Fitting an antibody Fv to an aromatic and acidic site on a DUF1033 protein

A surface that mixes exposed aromatic rings with clusters of carboxylates asks two things of a binder: it must cover the rings with nonpolar side chains, and it must offer partners to the polar groups that it takes out of water. That was the problem at this site on a DUF1033 domain-containing protein from Bacillales. The structures were computed, and every verdict on binding is a prediction drawn from scoring a modeled interface, with nothing measured.

Target sequence: MYMYKIIYMKADYEPWWQFDGWEEYIVSTKQFDTEQQFQMALNHLLAQFRNKYEFEAHKNERFYAFWSEDECEFCEACDDDAQIYHGIIVLTPEAITR

Starting Fv: VH: QVQLVESGGGVVQPGRSLRLSCAASGFTFSSYMMHWVRQAPGKGLEWVAVIGIIEGFEYYADSVKGRFTISRDNSKNTLYLQMNSLRAEDTAVYYCARALSSSSKAELALGIWGQGTMVTVSS VL: DIQMTQSPSTLSASVGDRVTITCRASQSVYKLLAWYQQKPGKAPKLLIYKASTLQSGVPLRFSGSGSGTEFTLTISSLQPDDFATYYCQQLYSGFTFGQGTKVEIK

Structure prediction before any mutation:
């Protein structure tokens, strides 16, 4: 039986890239036993993020990125500022059983 | 030796389909993001599509969205481009390319290129 | 989408000249920019990434600078091997190339 999960991460790239070491940027992970609990939590989180952040992108309803253009942090690897993204990763039994 | 070899190019009529392949060797194929880039005769480079490391990560240029599908088979170390509803404007050399690393956006630059395969779409 | 505009489109120069090619982005791409060289009938070759980091094996006469919306590729003393077409590419959102700059012998 596969659980429902919502992962929140904060990084200088969108969550769908999952570059090496991306797990280090996870801020929180929440698990849910039922689709109803999961969907309620996801809708609430997306509503909060849509209210808070100016821009959004998503892929396949599995990955969401939220950002504001003025939220940048210095990237030592880039020797420059980089855009900060608030990423949401959704795991459901249907997304995995394909 | 790190190598990318495209195949599957040819001459096709408008409205038909063609599938390109890119055979990869000399590196861990499943660990890298892969791209298709095309170049019409006498013209500049045009990025076509990228496929990520995890399932469901595909991104396309607007000019091909809805008609082309990028895919990969990690067990065969092969990248694919399925091209449907081909138009004369799709005539180009198609290159397969690999990012420098899977560590950051800055290293998505294309360090390894194939030789290209020619696709000609004409009546 | 982010548009990348190179200038000039064609540049005539002599061996030994200092050559500067510019690339302008329609919005900030930070330092997420690469430069490529392409000779006729060949695949492109990566020269520079992260705006200014030289790829391994690229001669030191090549350099890159810039951030945000304005970038330059400089060849400090043009050599015969450098007559080619040069492309910039942004890596911030999408992967858009500039239209190219052809460097020709004067």
């Amino acid at each position: 039986m596969y659980m429902y999960k919502i992962i929140y991460m904060k990084a200088d790239y969108e969550p769908w890239w999952q570059f090496d070491g991306w797990e280090e940027y996870i801020v929180s992970t929440k698990q849910f036993d039922t689709e109803q609990q999961f969907q309620m939590a996801l809708n609430h989180l997306l509503a909060q993020f849509r209210n808070k952040y100016e821009f959004e992108a998503h892929k396949n309803e599995r990955f969401y990125a939220f950002w504001s253009e003025d939220e940048c942090e210095f990237c030592e690897a880039c020797d420059d500022d980089a855009q900060i993204y608030h990423g949401i990763i959704v795991l459901t039994p249907e997304a995995i059983t394909r | 030796q790190v190598q990318l070899v495209e195949s599957g190019g040819g001459v096709v009529q408008p409205g038909r389909s063609l599938r390109l392949s890119c055979a990869a060797s000399g590196f861990t194929f499943s660990s890298y993001m892969m791209h298709w880039v095309r170049q019409a005769p006498g013209k500049g480079l045009e990025w076509v599509a990228v496929i990520g490391i995890i399932e469901g990560f595909e991104y396309y240029a607007d000019s091909v969205k809805g008609r082309f599908t990028i895919s990969r088979d990690n067990s065969k170390n092969t990248l694919y481009l399925q091209m449907n509803s081909l138009r004369a404007e799709d005539t180009a050399v198609y290159y397969c390319a690999r990012a420098l690393s899977s560590s950051s956006k800055a290293e998505l630059a294309l360090g390894i290129w194939g030789q290209g395969t020619m696709v000609t779409v004409s009546s | 989408d982010i548009q990348m505009t190179q200038s000039p489109s064609t540049l005539s120069a002599s061996v030994g000249d200092r050559v500067t090619i510019t690339c302008r982005a329609s919005q900030s791409v930070y330092k997420l920019l690469a430069w490529y060289q392409q000779k006729p009938g060949k695949a492109p070759k990566l020269l520079i990434y992260k705006a200014s980091t030289l790829q391994s094996g690229v001669p030191l006469r090549f350099s890159g600078s810039g951030s945000g919306t304005e970038f330059t590729l400089t060849i400090s003393s043009l050599q015969p091997d450098d007559f080619a077409t040069y492309y910039c590419q942004q890596l911030y959102s999408g992967f858009t190339f500039g239209q190219g700059t052809k460097v020709e012998i004067k």

Heavy and light chain residues carry the prefixes H: and L:, and target residues carry none. Numbering is sequential along each chain and follows no antibody scheme. Each mutant was made from the baseline, the best design up to that point, and compared with it.

In the starting model, H:M33, H:F57, H:K105, H:L108 and L:F95 gathered around an aromatic patch formed by W16, W17 and F19. The CDR-H2 backbone hydrogen-bonded to N60 and R62, while the light chain's CDR-L1 lay along the acidic stretch from D79 to D81 and on toward Q83.

The first mutant combined H:I54->L, H:F57->M, H:S102->I and L:K50->W, and it ranked lower. H:I54 had rested on Q18, H:F57 on W16 and W17, and H:S102 had hydrogen-bonded to D20 through both backbone and side chain; L:K50 only grazed A77 and C78. The mutant could not be placed with confidence, so its contacts were unknown. Isoleucine cannot replace a hydroxyl's bond to aspartate, which was one possible cost among several.

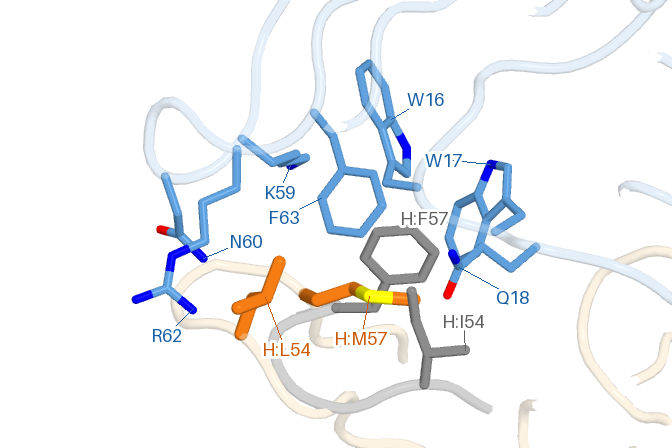
H:F57->M and H:I54->L near W16, W17 and Q18, with old side chains in gray, new ones in orange and target residues in blue. Throughout, dashed lines are the polar contacts of just the one model drawn; the discussion ignores those that don't recur across predictions.

H:I54->G with H:K105->T gave a predicted loss, again without a reliable pose. In CDR-H3, H:K105 had used both halves of a lysine, laying its carbon chain against Y13 and F19 and pairing its amine with E14. Threonine has neither the reach nor the charge, and glycine left no side chain for Q18. Either could have mattered.

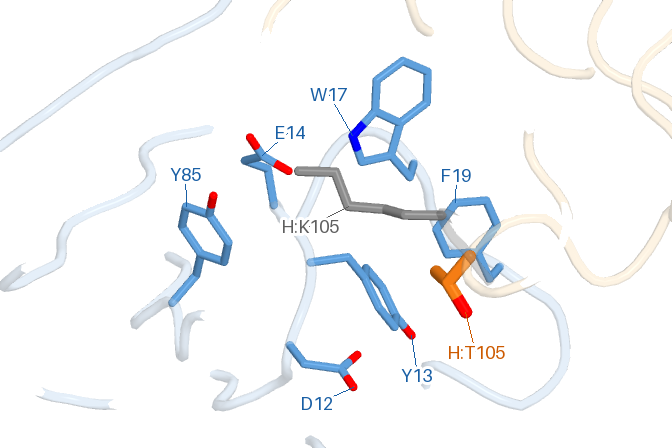
H:K105->T laid onto the earlier design's pose, near Y13, E14 and F19.

The mutant carrying H:M33->F and H:Y59->F was superior by the score and became the baseline. In CDR-H1, H:F33 met W17 and F19 as methionine had, but with a flat, rigid ring. In CDR-H2, H:Y59 had only brushed K59, whereas H:F59 packed against both K59 and W16. New hydrogen bonds also joined the H:E58 backbone to K59 and H:S103 to D20. Better coverage of the aromatic patch was a plausible reason, though the two mutations could not be credited separately.

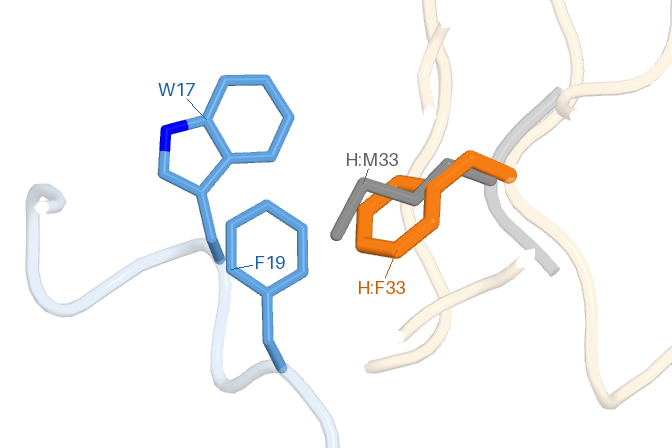
H:M33->F beside W17 and F19.

H:I54->V, H:F57->I, H:S103->K and L:S93->H together brought a large predicted gain, and all four were carried forward. The clearest addition was in CDR-L3, where L:S93 had made no stable contact and L:H93 now lay against W67 and hydrogen-bonded to E14 and Y85. Histidine suits such a spot, offering a ring face and polar nitrogens at once. H:I57 kept W16 and exchanged K59 for F63, which position 54 gave up while staying on Q18. H:K103 lost the serine's bond to D20 and scarcely reached the target. L:Y92 switched its hydrogen bond from Y85 to Q83.

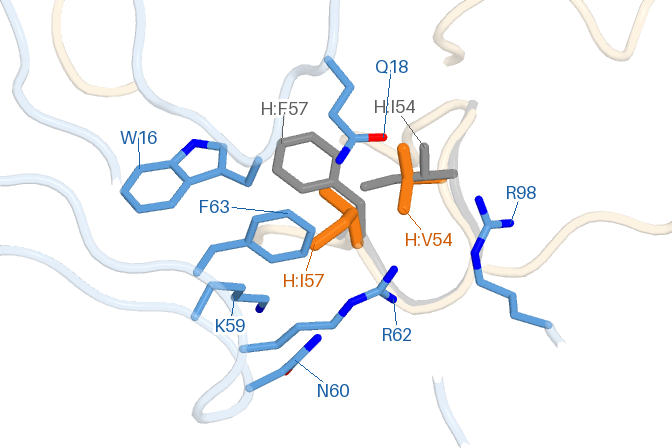
H:F57->I and H:I54->V near W16, Q18 and F63.

A mutant with H:S104->P, H:L108->M, L:Y30->R and L:K31->R ranked far lower. H:L108 had covered W17 and F19, L:Y30 had lain across C72, A82 and Q83, L:K31 had rested on D80, and H:S104 had been marginal. Arginines might seem natural beside an acidic stretch, yet no dependable pose emerged. Losing the tyrosine ring or constraining CDR-H3 with proline may have outweighed any attraction.

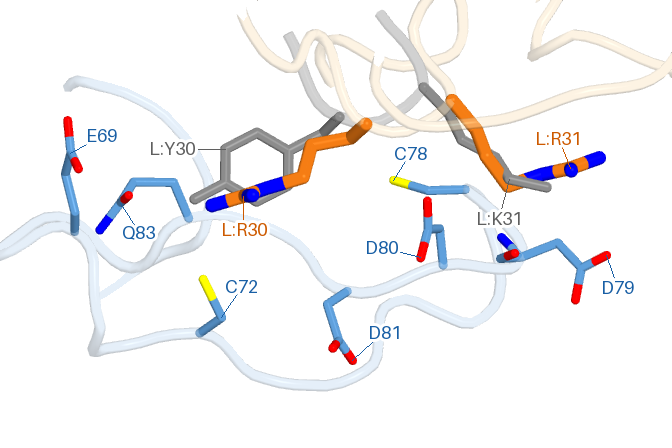
L:Y30->R and L:K31->R near C72, D79, D80, D81 and Q83.

Combining H:G56->P, H:F59->K, H:K105->S and L:Y30->F produced a large predicted loss. There was no trustworthy pose to inspect, but each mutation threatened an existing contact. Proline restricted the backbone where H:G56 bonded to N60. Lysine replaced a ring on W16 and W17 with a positive charge near K59. Serine was too short for the reach of H:K105 to E14 and Y85, and L:F30 lacked a hydroxyl for Q83.

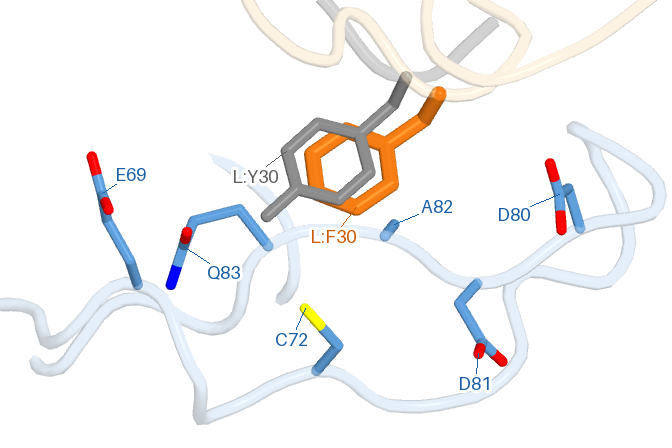
L:Y30->F near C72, A82 and Q83.

H:F59->Y paired with L:Y30->L was inferior by the score. The restored tyrosine drew away from W16 and W17 and just touched K59. L:L30 packed against D80 and A82 but no longer reached C72 or Q83, and both L:K31 and the framework residue L:S67 lost their contacts with D80. Both chains appeared to sit less well, so the cost could not be assigned to one.

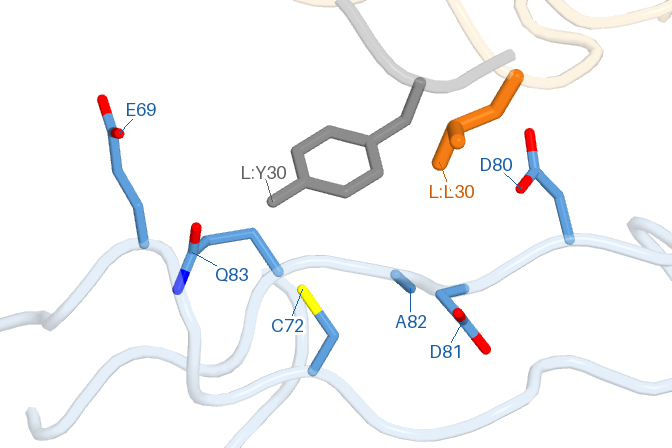
L:Y30->L near C72, D80, A82 and Q83.

The two reversions H:F59->Y and L:H93->S also ranked lower. This time H:Y59 kept its packing on W16, W17 and K59 and added a hydrogen bond to W16. L:S93, however, gave up E14, W67 and Y85, with only a new bond from L:Y92 to Y85 in return. The contacts pointed to the missing histidine as the likelier cause, although it was not changed alone.

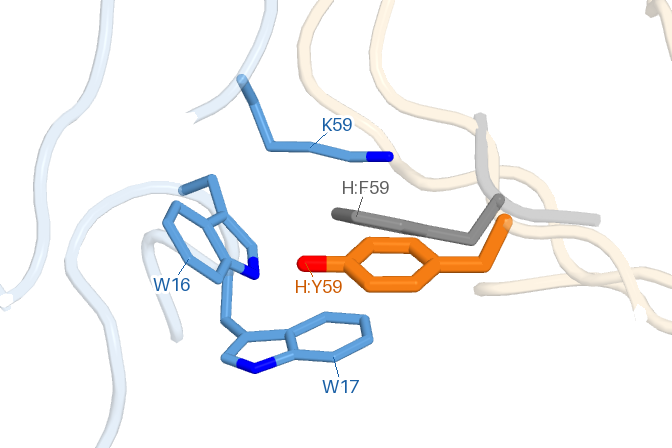
H:F59->Y beside W16, W17 and K59.

With H:I57->V and H:F59->Y, the predicted loss was large. H:Y59 again kept its packing, now bonding to the W16 backbone. Valine, just one carbon smaller than isoleucine, left W16 and F63 for W17, and the backbone bonds from H:G56 to N60 and H:E58 to K59 disappeared. This suggested that H:I57 helped seat the whole CDR-H2 loop, though the tyrosine may have shared in the disturbance.

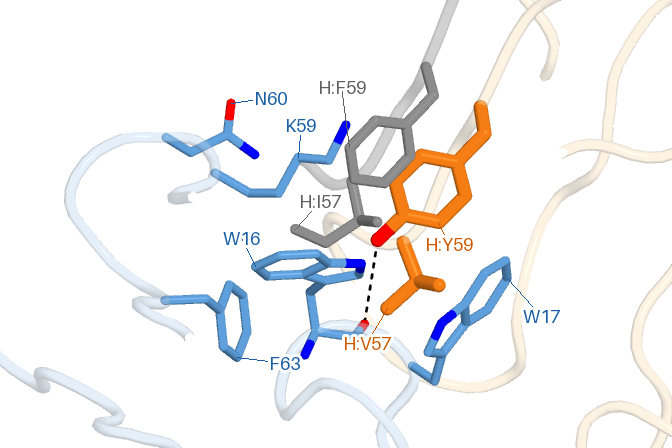
H:F59->Y and H:I57->V near W16, W17, K59 and F63.

The mutant with H:I57->R and H:L108->P was far inferior by the score, and its placement was uncertain. Both original residues had been nonpolar contacts, H:I57 with W16 and F63 and H:L108 with W17 and F19. Arginine would have brought positive charge close to K59, while proline would have shortened the side chain and constrained CDR-H3.

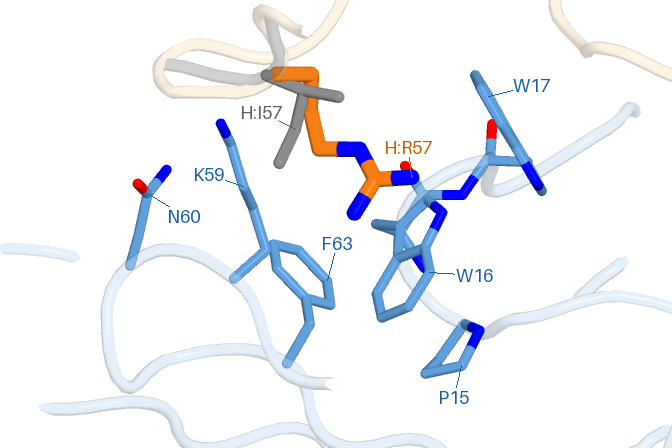
H:I57->R laid onto the earlier design's pose, near W16, K59 and F63.

H:E58->G together with H:K105->E ranked much lower. H:E105 still lay against Y13 and F19, but its carboxylate now sat close to that of E14, where lysine had formed a salt bridge, and the bond to Y85 was gone. Packing alone was apparently not enough there. CDR-H2 suffered too: H:G58 lost K59, H:G56 lost N60 and H:I57 lost W16. A new salt bridge between H:E55 and R62 did not make up the difference.

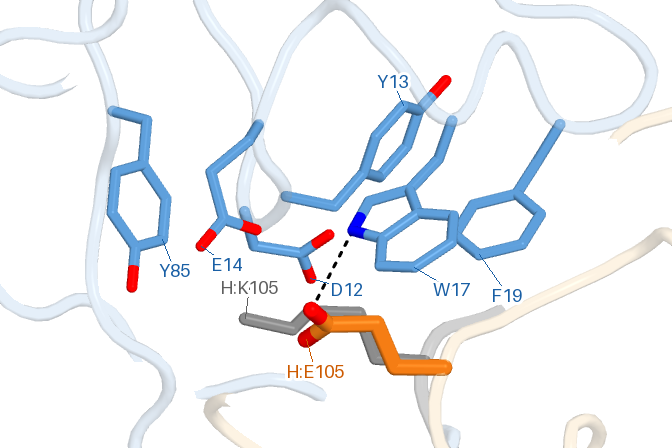
H:K105->E near Y13, E14, F19 and Y85.

H:L108->F with L:K50->R left the score essentially unchanged, and the baseline was kept. H:F108 covered W17 and F19 as leucine had. In CDR-L2, L:R50 turned a glancing contact into packing on A77 and C78 and a bond to the A77 backbone. L:K31 gained a salt bridge with D79, while L:Y30 lost its bond to Q83. The contacts did not explain why the additions earned nothing.

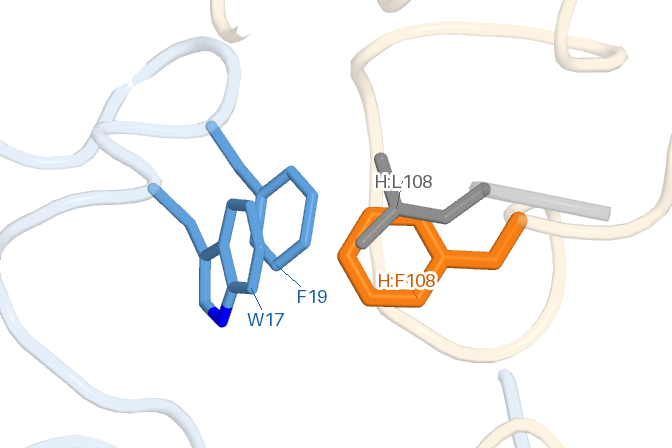
H:L108->F beside W17 and F19.

H:G56->Y and H:S104->Q ranked about level with the baseline and were not retained. H:Y56 lost the backbone bond to N60 and found no lasting contact, while H:Q104 stayed at the fringe of F19 and C78. H:E55 gained a salt bridge with R62, which may have compensated. The N60 bond therefore seemed dispensable, at least in this setting.

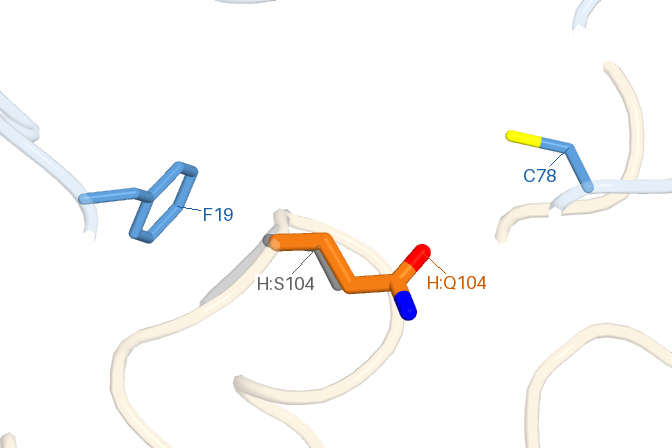
H:S104->Q near F19 and C78.

H:E58->D and L:Y92->F gave a predicted gain and made a new baseline. H:D58 preserved the backbone bond to K59 and added a salt bridge to it, the shorter side chain presumably placing its carboxylate better. L:F92 stayed against Q83 without the tyrosine's hydrogen bond. The bonds from L:Y30 to Q83 and L:H93 to E14 also lapsed. The salt bridge was the visible addition, but neither mutation was tested alone.

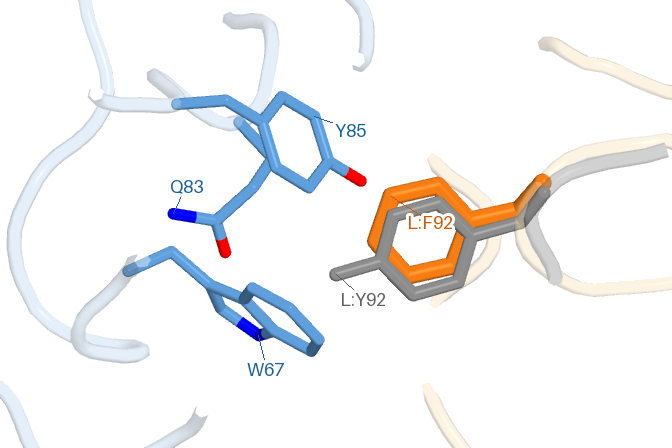
L:Y92->F near W67, Q83 and Y85.

A mutant combining H:I57->N, H:S104->T, L:K50->M and L:F92->G was inferior by the score. H:N57 exchanged packing on W16, K59 and F63 for hydrogen bonds to the backbone of W16 and W17, and L:G92 left Q83 uncovered. L:M50 packed on C78 but lost the bond to the A77 backbone that the lysine made in this baseline, and H:T104 remained peripheral. The new polar bonds probably did not repay the lost packing.

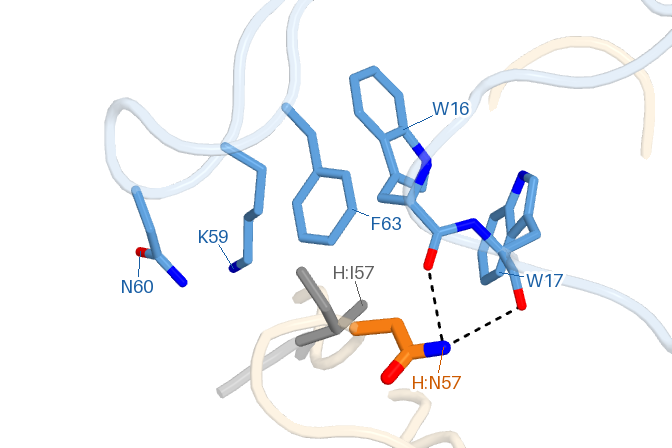
H:I57->N near W16, W17, K59 and F63.

H:E55->Y, H:S102->G, H:L108->I and L:F92->W ranked far below the baseline. H:Y55 lost the backbone bond to R62, and H:G102 held D20 by its backbone only. H:I108, branched closer to the main chain than leucine, kept F19 but lost W17. L:W92 simply stayed on Q83. The salt bridge from H:D58 to K59 and the contacts of H:V54 with F63 and H:G56 with N60 also vanished, suggesting a general loosening of the heavy chain.

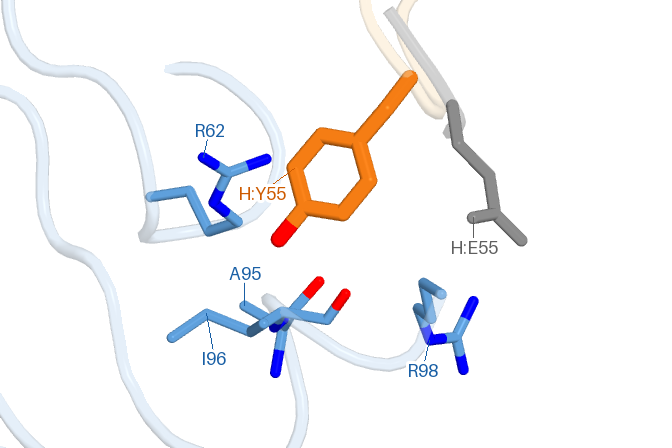
H:E55->Y near R62.

The best design overall was the baseline established by H:E58->D and L:Y92->F, which also carried H:M33->F, H:I54->V, H:F57->I, H:Y59->F, H:S103->K and L:S93->H. It ranked far higher than the start, and its interface was predicted with confidence.

Final Fv: VH: QVQLVESGGGVVQPGRSLRLSCAASGFTFSSYFMHWVRQAPGKGLEWVAVIGIVEGIDFYADSVKGRFTISRDNSKNTLYLQMNSLRAEDTAVYYCARALSSKSKAELALGIWGQGTMVTVSS VL: DIQMTQSPSTLSASVGDRVTITCRASQSVYKLLAWYQQKPGKAPKLLIYKASTLQSGVPLRFSGSGSGTEFTLTISSLQPDDFATYYCQQLFHGFTFGQGTKVEIK

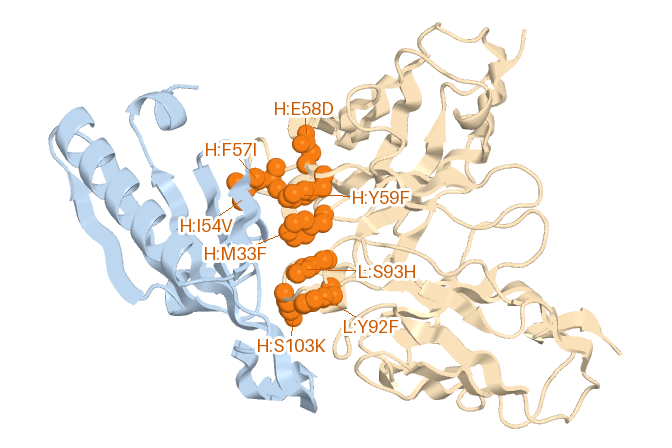
The whole final complex, with the target in pale blue, the binder in pale orange and the side chains that differ from the start as orange spheres.

For this target, the predictions favored a nonpolar cover over W16, W17, F19 and F63, made of phenylalanines at H:33, H:59 and L:95, isoleucine at H:57, and leucine or phenylalanine at H:108. Around it they favored well-placed polar partners: lysine at H:105 for E14, aspartate at H:58 for K59, serine at H:102 for D20, and histidine at L:93 for W67 and Y85. Tyrosine at L:30 and phenylalanine at L:92 covered the Q83 edge, while H:104 made little contact whichever residue was modeled there. Since mutations always came in groups, these preferences are inferences. The predictions argued against smaller or polar residues at H:57, a short or acidic residue at H:105, prolines in the contacting loops, and giving up fitted packing merely to add a charge or a hydrogen bond.